# Fitting a helical minibinder to a basic surface on a DUF1801 protein

The site on this DUF1801 domain-containing protein from Microbacteriaceae poses a mixed chemical problem. Its strands and loops present flexible, positively charged arginines and lysines among amides, small hydrophobic groups and a tryptophan. A binder has to cover the nonpolar surface while compensating polar groups for the water they lose.

Target sequence: MTSVDVLLTERAHPLEESLTSIVTVLRGVPGVTESVKWNSPNYALTDDFATLQLRRDDAIQVVLHTGAKAKPEHPAIVVDALPAGARWAGHNRLVLTYREAALSPDDRALLAAVVRAWTSQLV

Starting binder, 66 residues with two helices facing the site: SSILIRIINLIIDILNDILFDLIELVEEVKAEGAENAEEFEKKVIKIEDLIYEIMDELQELKDENQ

Structure prediction before any mutation:
Amino acid sequence: MTSVDVLLTERAHPLEESLTSIVTVLRGVPGVTESVKWNSPNYALTDDFATLQLRRDDAIQVVLHTGAKAKPEHPAIVVDALPAGARWAGHNRLVLTYREAALSPDDRALLAAVVRAWTSQLV
Amino acid sequence: SSILIRIINLIIDILNDILFDLIELVEEVKAEGAENAEEFEKKVIKIEDLIYEIMDELQELKDENQ
């Protein structure tokens, strides 16, 4: 049982099915390392690129970023299609907010596409 | 050592709660059509950047003491 599996079990998030889908998408990134960082599920390739914010019962946030430390020289990441409610926080951070109990197949496919676009552009 | 880790975790939890709240508050200001909503959002983005920097420093200290 991984440290993130322990965290997820103890959190028992009310949006469990959505959370399971999101975690499955992130775990599917080739070469990804999953860990607990900042008391949260964290995902890394060469550097950290995604963190799940799970402290609210009514939402899950997927925070996509370019690493723990700001990288002012990082190229802008381009994502063609975003879920409703997606929020750019500068060019280095993109926050996706999920409030539904389950992701539809279309929502899950869109999340996977966003994650793929993000990770392919990290330097 | 053990108390240090517990305090670091409590601070990180507080900062994560603030980050969640900031998203909602920015959306509220934008939904109200506030004249200065764009400038407010720019300030919040800077605050969020600083919070992540603080959390990273705390995580490093936690890692050094485990």
């Amino acid at each position: 049982m991984t440290s993130v599996d322990v965290l997820l079990t103890e959190r028992a998030h009310p949006l469990e099915e959505s959370l399971t889908s999101i975690v499955t998408v992130l775990r599917g990134v080739p070469g990804v390392t999953e860990s607990v960082k900042w008391n949260s599920p964290n995902y890394a390739l060469t550097d950290d690129f995604a963190t799940l914010q799970l402290r609210r019962d009514d939402a899950i946030q997927v925070v996509l970023h370019t690493g723990a430390k700001a990288k002012p020289e990082h190229p802008a990441i381009v994502v063609d299609a975003l879920p409703a409610g997606a929020r750019w926080a500068g060019h280095n951070r993109l926050v996706l907010t999920y409030r539904e109990a389950a992701l539809s197949p279309d929502d899950r496919a869109l999340l996977a596409a966003v994650v793929r676009a993000w990770t392919s552009q990290l330097v | 050592s053990s108390i240090l880790i517990r305090i670091i975790n409590l601070i990180i939890d507080i900062l994560n709660d603030i980050l969640f709240d900031l998203i909602e508050l920015v959306e509220e200001v934008k939904a109200e059509g506030a004249e200065n909503a764009e400038e407010f959002e720019k300030k919040v983005i800077k605050i969020e950047d600083l919070i992540y920097e603080i959390m990273d420093e705390l995580q490093e200290l936690k890692d050094e003491n485990q």

All structures and changes in binding described here are computed, and none has been checked by experiment. Each candidate carries replacements in the parent, the best binder so far.

## 1. Methionine 55 to tryptophan

Met55, on the binder's second helix, rests against target Trp38. The replacement is computed to be unfavorable and is dropped. The new indole reaches target Trp38 and Gln53, but binder Asn16 loses its hydrogen bond to the Trp38 backbone, suggesting that the bulk disturbs its neighbors.

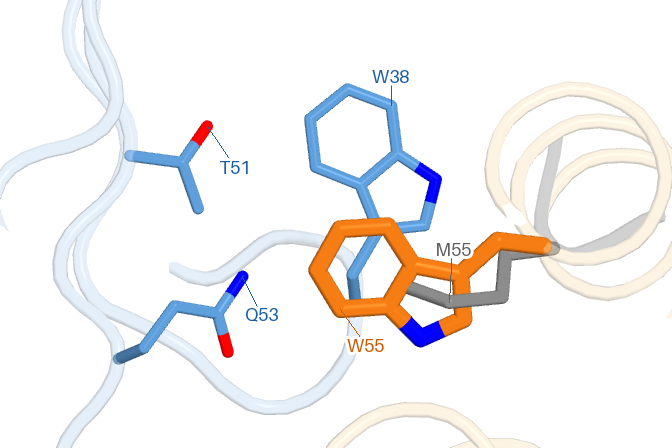
Methionine 55 to tryptophan near target Trp38 and Gln53, with the old side chain gray, the new one orange and target residues blue. Only one of the repeated predictions is pictured each time, with dashes for its possible hydrogen bonds; the text goes by what most predictions agree on, which may be fewer bonds.

## 2. Glutamate 24 to isoleucine, glutamate 41 to alanine

These glutamates, one on each helix, form salt bridges with target Arg56 and Arg87, respectively. The modelled interface deteriorates, so the parent stays. Ile24 only grazes target Arg99, and Ala41 has no lasting partner. Losing the ion pairs is the likely cost, though their shares cannot be separated.

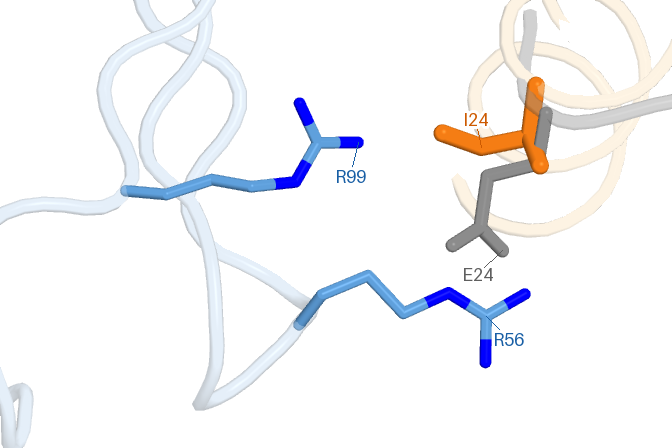
Glutamate 24 to isoleucine, with target Arg56 and Arg99.

## 3. Glutamate 48 to alanine, lysine 62 to glutamate

On the second helix, Glu48 pairs with target Arg87 and Lys62 hydrogen-bonds to target Asn39. The candidate comes out about level with the parent and is not kept. Neither new residue holds a contact, but binder Glu27 settles against Arg87 and binder Asn9 against Asn39, perhaps compensating.

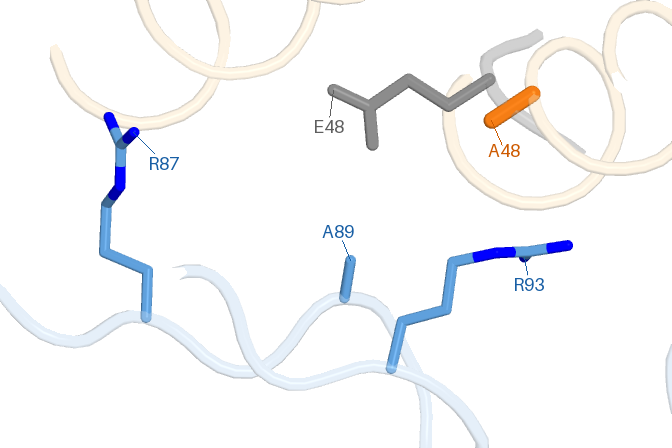
Glutamate 48 to alanine, with target Arg87, Ala89 and Arg93.

## 4. Glutamate 41 to arginine, aspartate 56 to asparagine

Binder Glu41 bridges to target Arg87, and Asp56 to target Lys37 and Lys69. The pair of replacements is computed to be roughly neutral, and the parent stands. Arg41 brushes target Trp88, while Asn56 hydrogen-bonds to target Trp38 and the Ala68 backbone. These bonds may offset the lost charge pairing.

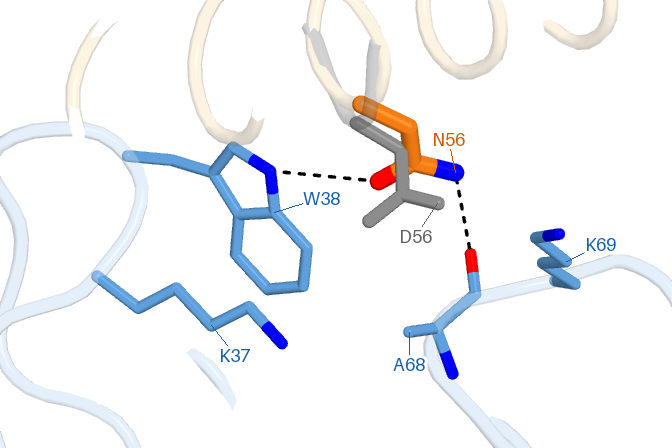
Aspartate 56 to asparagine, among target Lys37, Trp38, Ala68 and Lys69.

## 5. Aspartate 17 to glutamate, glutamate 57 to aspartate

Asp17 on the first helix pairs with target Arg55; Glu57 on the second hardly reaches target Lys69. The score changes little, and neither replacement is retained. Glu17 preserves the salt bridge and Asp57 gains one with Lys69, possibly balanced by the loss of a backbone hydrogen bond between binder Asp13 and Arg55.

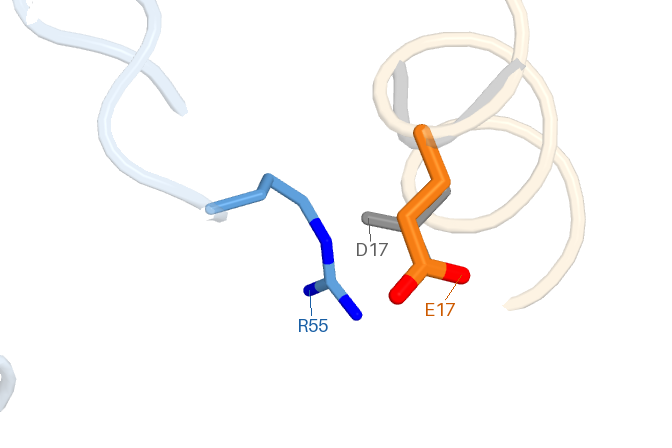
Aspartate 17 to glutamate, beside target Arg55.

## 6. Isoleucine 12 to histidine

Ile12, on the first helix, lies against the target loop at Trp38 and Asn39. This candidate is far inferior by the score and is discarded. His12 still touches Trp38, but the binder shifts, and its Asn9 and Asp13 lose their hydrogen bonds to the target. The rigid imidazole may fit poorly here, displacing the helix.

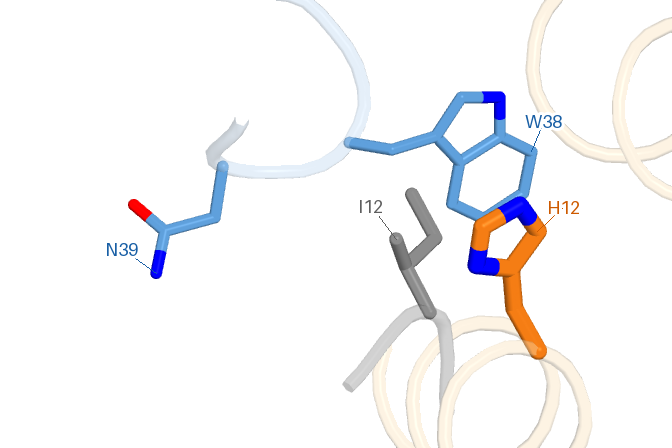
Isoleucine 12 to histidine, with target Trp38 and Asn39.

## 7. Isoleucine 45 to tyrosine, methionine 55 to phenylalanine

Along the second helix, Ile45 covers target Ala89 and Met55 meets target Trp38. Together the replacements are computed to be unfavorable, leaving the parent in place. Tyr45 adds hydrogen bonds with target Trp88 and Arg93, and Phe55 stays on Trp38. However, binder Glu41 loses target Arg87, and binder Gln59 no longer lies against Trp38. Crowding is plausible, as with tryptophan at 55, but either ring could be responsible.

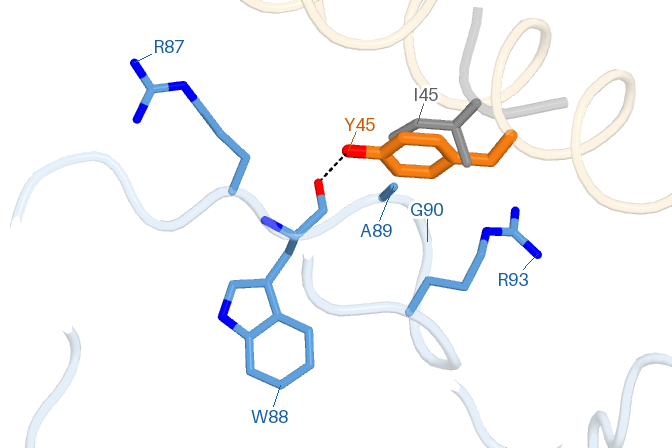
Isoleucine 45 to tyrosine, with target Trp88, Ala89, Gly90 and Arg93.

## 8. Asparagine 16 to glycine, isoleucine 45 to lysine

Asn16, midway along the first helix, hydrogen-bonds to target Gln53 and the Trp38 backbone; Ile45 touches target Ala89. The modelled interface is about as good as before, and the parent remains. Gly16 gives up those bonds, while Lys45 keeps the Ala89 contact, probably through its methylenes. A new salt bridge from binder Asp17 to target Arg56 may cushion the loss.

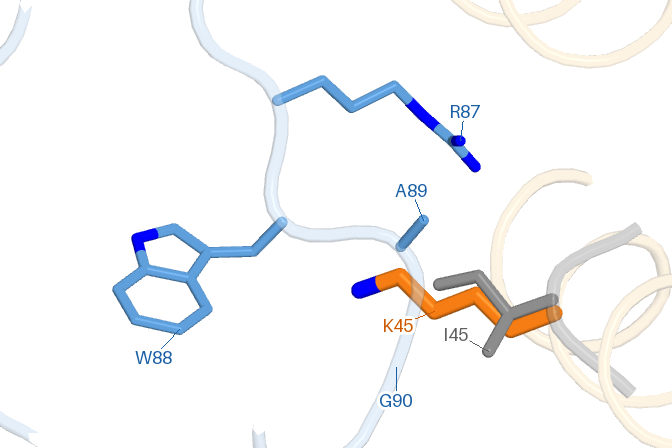
Isoleucine 45 to lysine, beside target Arg87, Trp88, Ala89 and Gly90.

## 9. Asparagine 16 to serine, aspartate 56 to glutamate

In the parent, Asn16 bonds to target Trp38 and Gln53, and Asp56 pairs with target Lys37 and Lys69. The modelled interface improves, making this the new parent. Ser16 makes only glancing contacts. Glu56 keeps the Lys37 bridge, hydrogen-bonds to Trp38 and lies along target Ala68 and Lys69. Its extra reach is an attractive explanation, although neither replacement is tested alone.

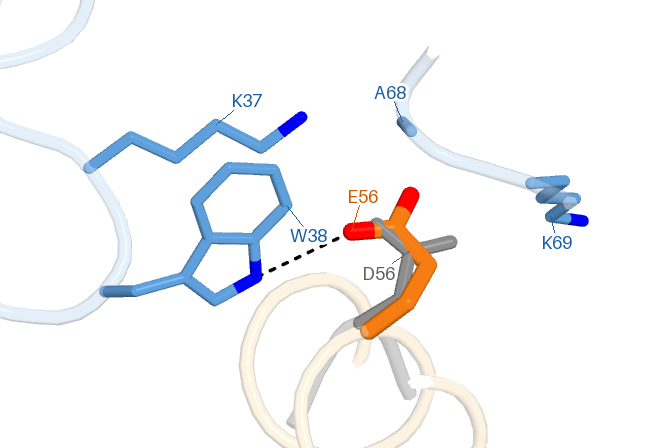
Aspartate 56 to glutamate, among target Lys37, Trp38, Ala68 and Lys69.

## 10. Aspartate 13 to asparagine, valine 29 to alanine

On the first helix, Asp13 hydrogen-bonds to target Asn39 and pairs with target Arg55, whereas Val29 has no persistent target contact. The candidate is superior by the score, and both replacements carry forward. Asn13 keeps the Asn39 bond and still leans on Arg55 without the salt bridge; Ala29 stays clear of the target. The contacts do not explain the gain.

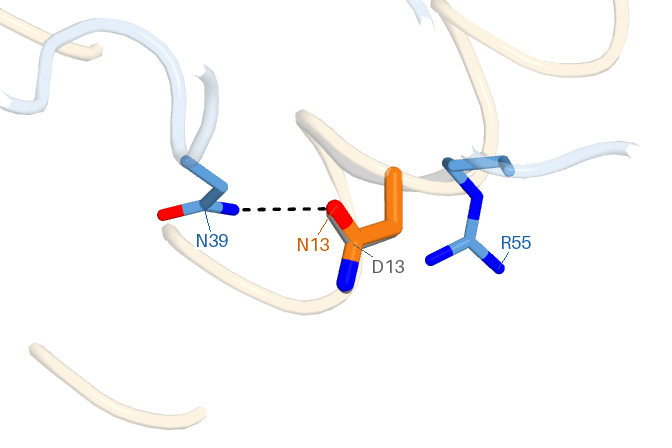
Aspartate 13 to asparagine, with target Asn39 and Arg55.

## 11. Glutamine 59 to glutamate

Gln59, late in the second helix, sits against target Lys37 and Trp38 and bonds to the Trp38 backbone. Introducing the charge is computed to be unfavorable, so glutamine stays. Glu59 makes the same contacts, but hydrogen bonds from binder Glu56 to Trp38 and binder Lys62 to target Asn39 disappear. A second carboxylate one turn from Glu56 may unsettle this network.

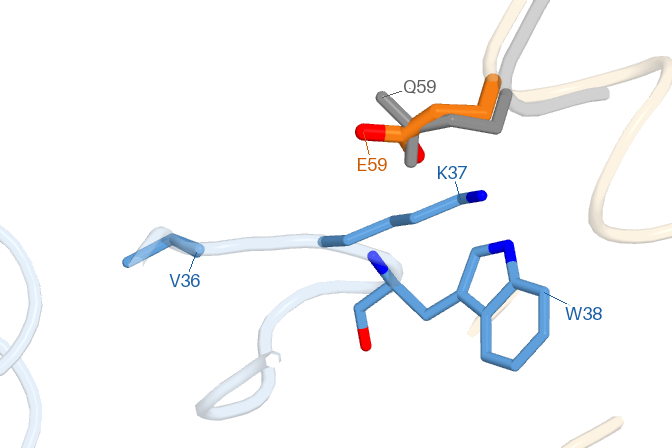
Glutamine 59 to glutamate, beside target Val36, Lys37 and Trp38.

## 12. Isoleucine 23 to histidine

From the first helix, Ile23 contacts Arg87 and Val95 on the target's strands. With histidine the modelled interface improves, and the candidate becomes the parent. His23 retains both contacts and adds hydrogen bonds to target Arg87 and Thr97, although binder Glu24 loses its bridge to target Arg56. Imidazole probably suits this mixed patch by offering both a flat face and polar edges.

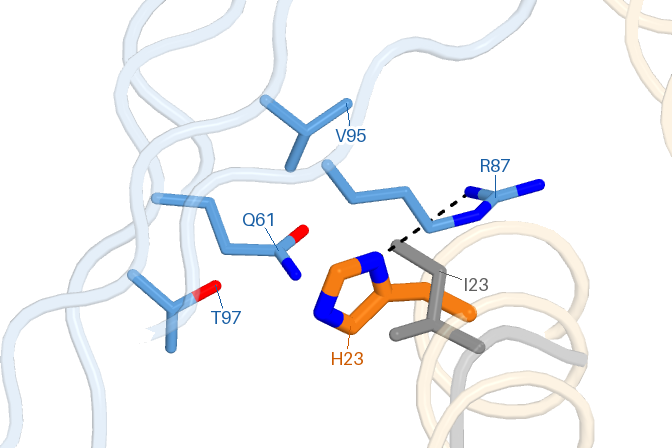
Isoleucine 23 to histidine, with target Gln61, Arg87, Val95 and Thr97.

## 13. Isoleucine 12 to glutamate

Binder Ile12 now rests on target Trp38 alone. The result is a near tie, and isoleucine is retained. Glu12 maintains the contact, presumably through its flexible hydrocarbon stem. Histidine's earlier penalty may therefore reflect shape more than polarity, though the parents differ.

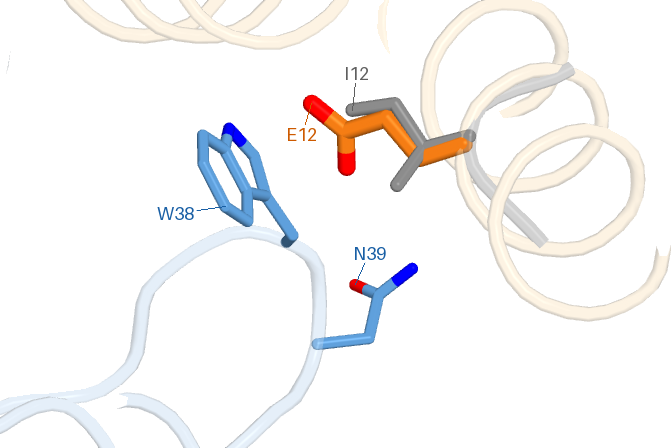
Isoleucine 12 to glutamate, with target Trp38 and Asn39.

## 14. Aspartate 21 to asparagine, glutamate 27 to aspartate

On the first helix, Asp21 pairs with target Arg56, while Glu27 skims target Gly85 and Arg87. The computed effect is negligible, and the parent is unchanged. Both new residues touch the target only lightly, and binder His23 loses its hydrogen bond to Arg87. That bond and the Asp21 bridge appear dispensable here.

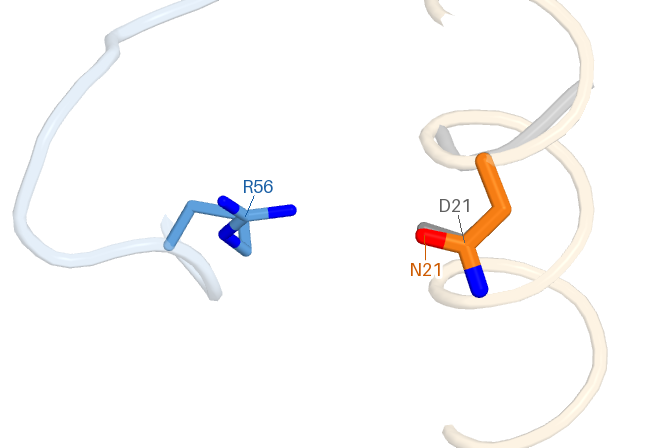
Aspartate 21 to asparagine, beside target Arg56.

## 15. Phenylalanine 20 to tryptophan, glutamate 27 to isoleucine

Binder Phe20 lies across target Arg56, Ala59 and Gln61, with Glu27 at the fringe near target Arg87. By the score the candidate is comparable to the parent, which stays. Trp20 extends to target Gln53 and Ile60, and Ile27 meets Arg87. The added coverage may be cancelled by lost hydrogen bonds from binder Asn9 and His23 to target Asn39 and Thr97.

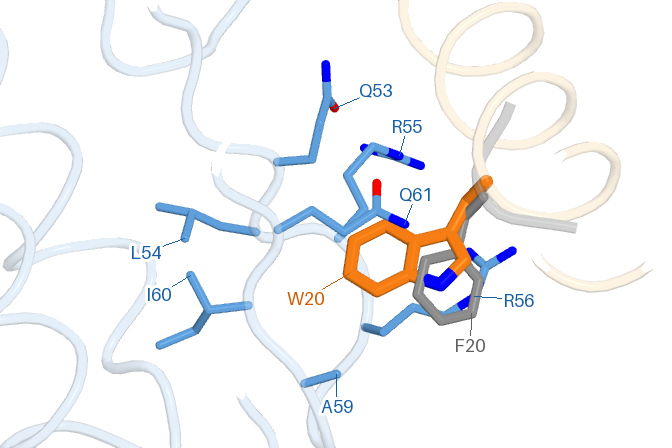
Phenylalanine 20 to tryptophan, with target Gln53, Arg56, Ala59, Ile60 and Gln61.

## 16. Glutamate 24 to aspartate

In this parent, Glu24 pairs with target Arg99. Shortening it is computed to make little difference, and the replacement is not adopted. Asp24 bridges to both target Arg56 and Arg99; the extra ion pair may do little more than repay its desolvation.

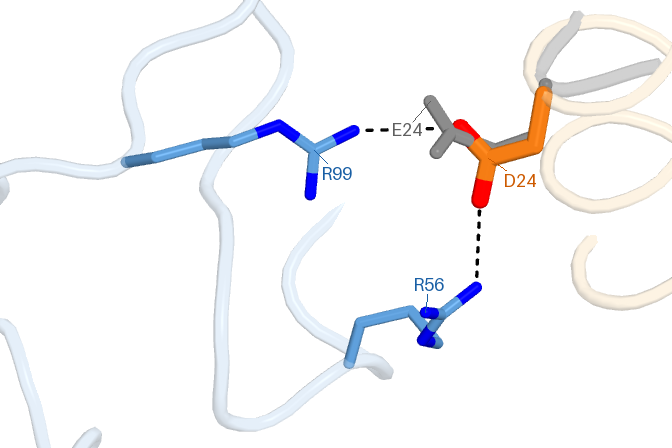
Glutamate 24 to aspartate, with target Arg56 and Arg99.

## What this target wants

The best design is candidate 12, which differs from the start at Asn13, Ser16, His23, Ala29 and Glu56. It is far superior to the starting binder by the score, and its interface is predicted with confidence.

Final sequence: SSILIRIINLIINILSDILFDLHELVEEAKAEGAENAEEFEKKVIKIEDLIYEIMEELQELKDENQ

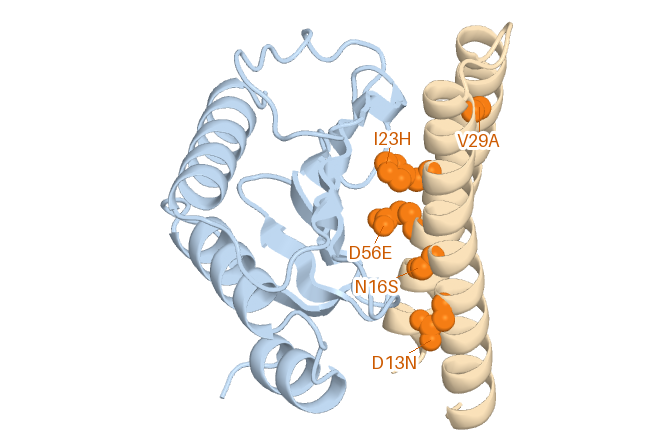
The final complex, with the target pale blue, the binder pale orange and side chains that differ from the start as orange spheres.

On the binder's first helix, the predictions favor histidine at 23, the only gain traced to a single replacement, where it combines nonpolar contact with hydrogen bonding. An aromatic ring at 20 covers the surface around target Ala59, and amides at 9 and 13 engage target Asn39. On the second helix, they favor methionine at 55 and neutral glutamine at 59 against target Trp38, with glutamate at 56 reaching target Lys37. Binder Glu56 is supported only together with Ser16, and Asn13 only with Ala29.

Acids at binder positions 17, 21, 24, 41, 48 and 49 meet the target's arginines. Several can be exchanged at little predicted cost, but making both 24 and 41 nonpolar is disfavored. The predictions also argue against tryptophan at 55, tyrosine at 45 combined with phenylalanine at 55, glutamate at 59 and, above all, histidine at 12. Each of these keeps its local contact while interactions elsewhere give way, so the favored side chains are those that fit without disturbing their neighbors.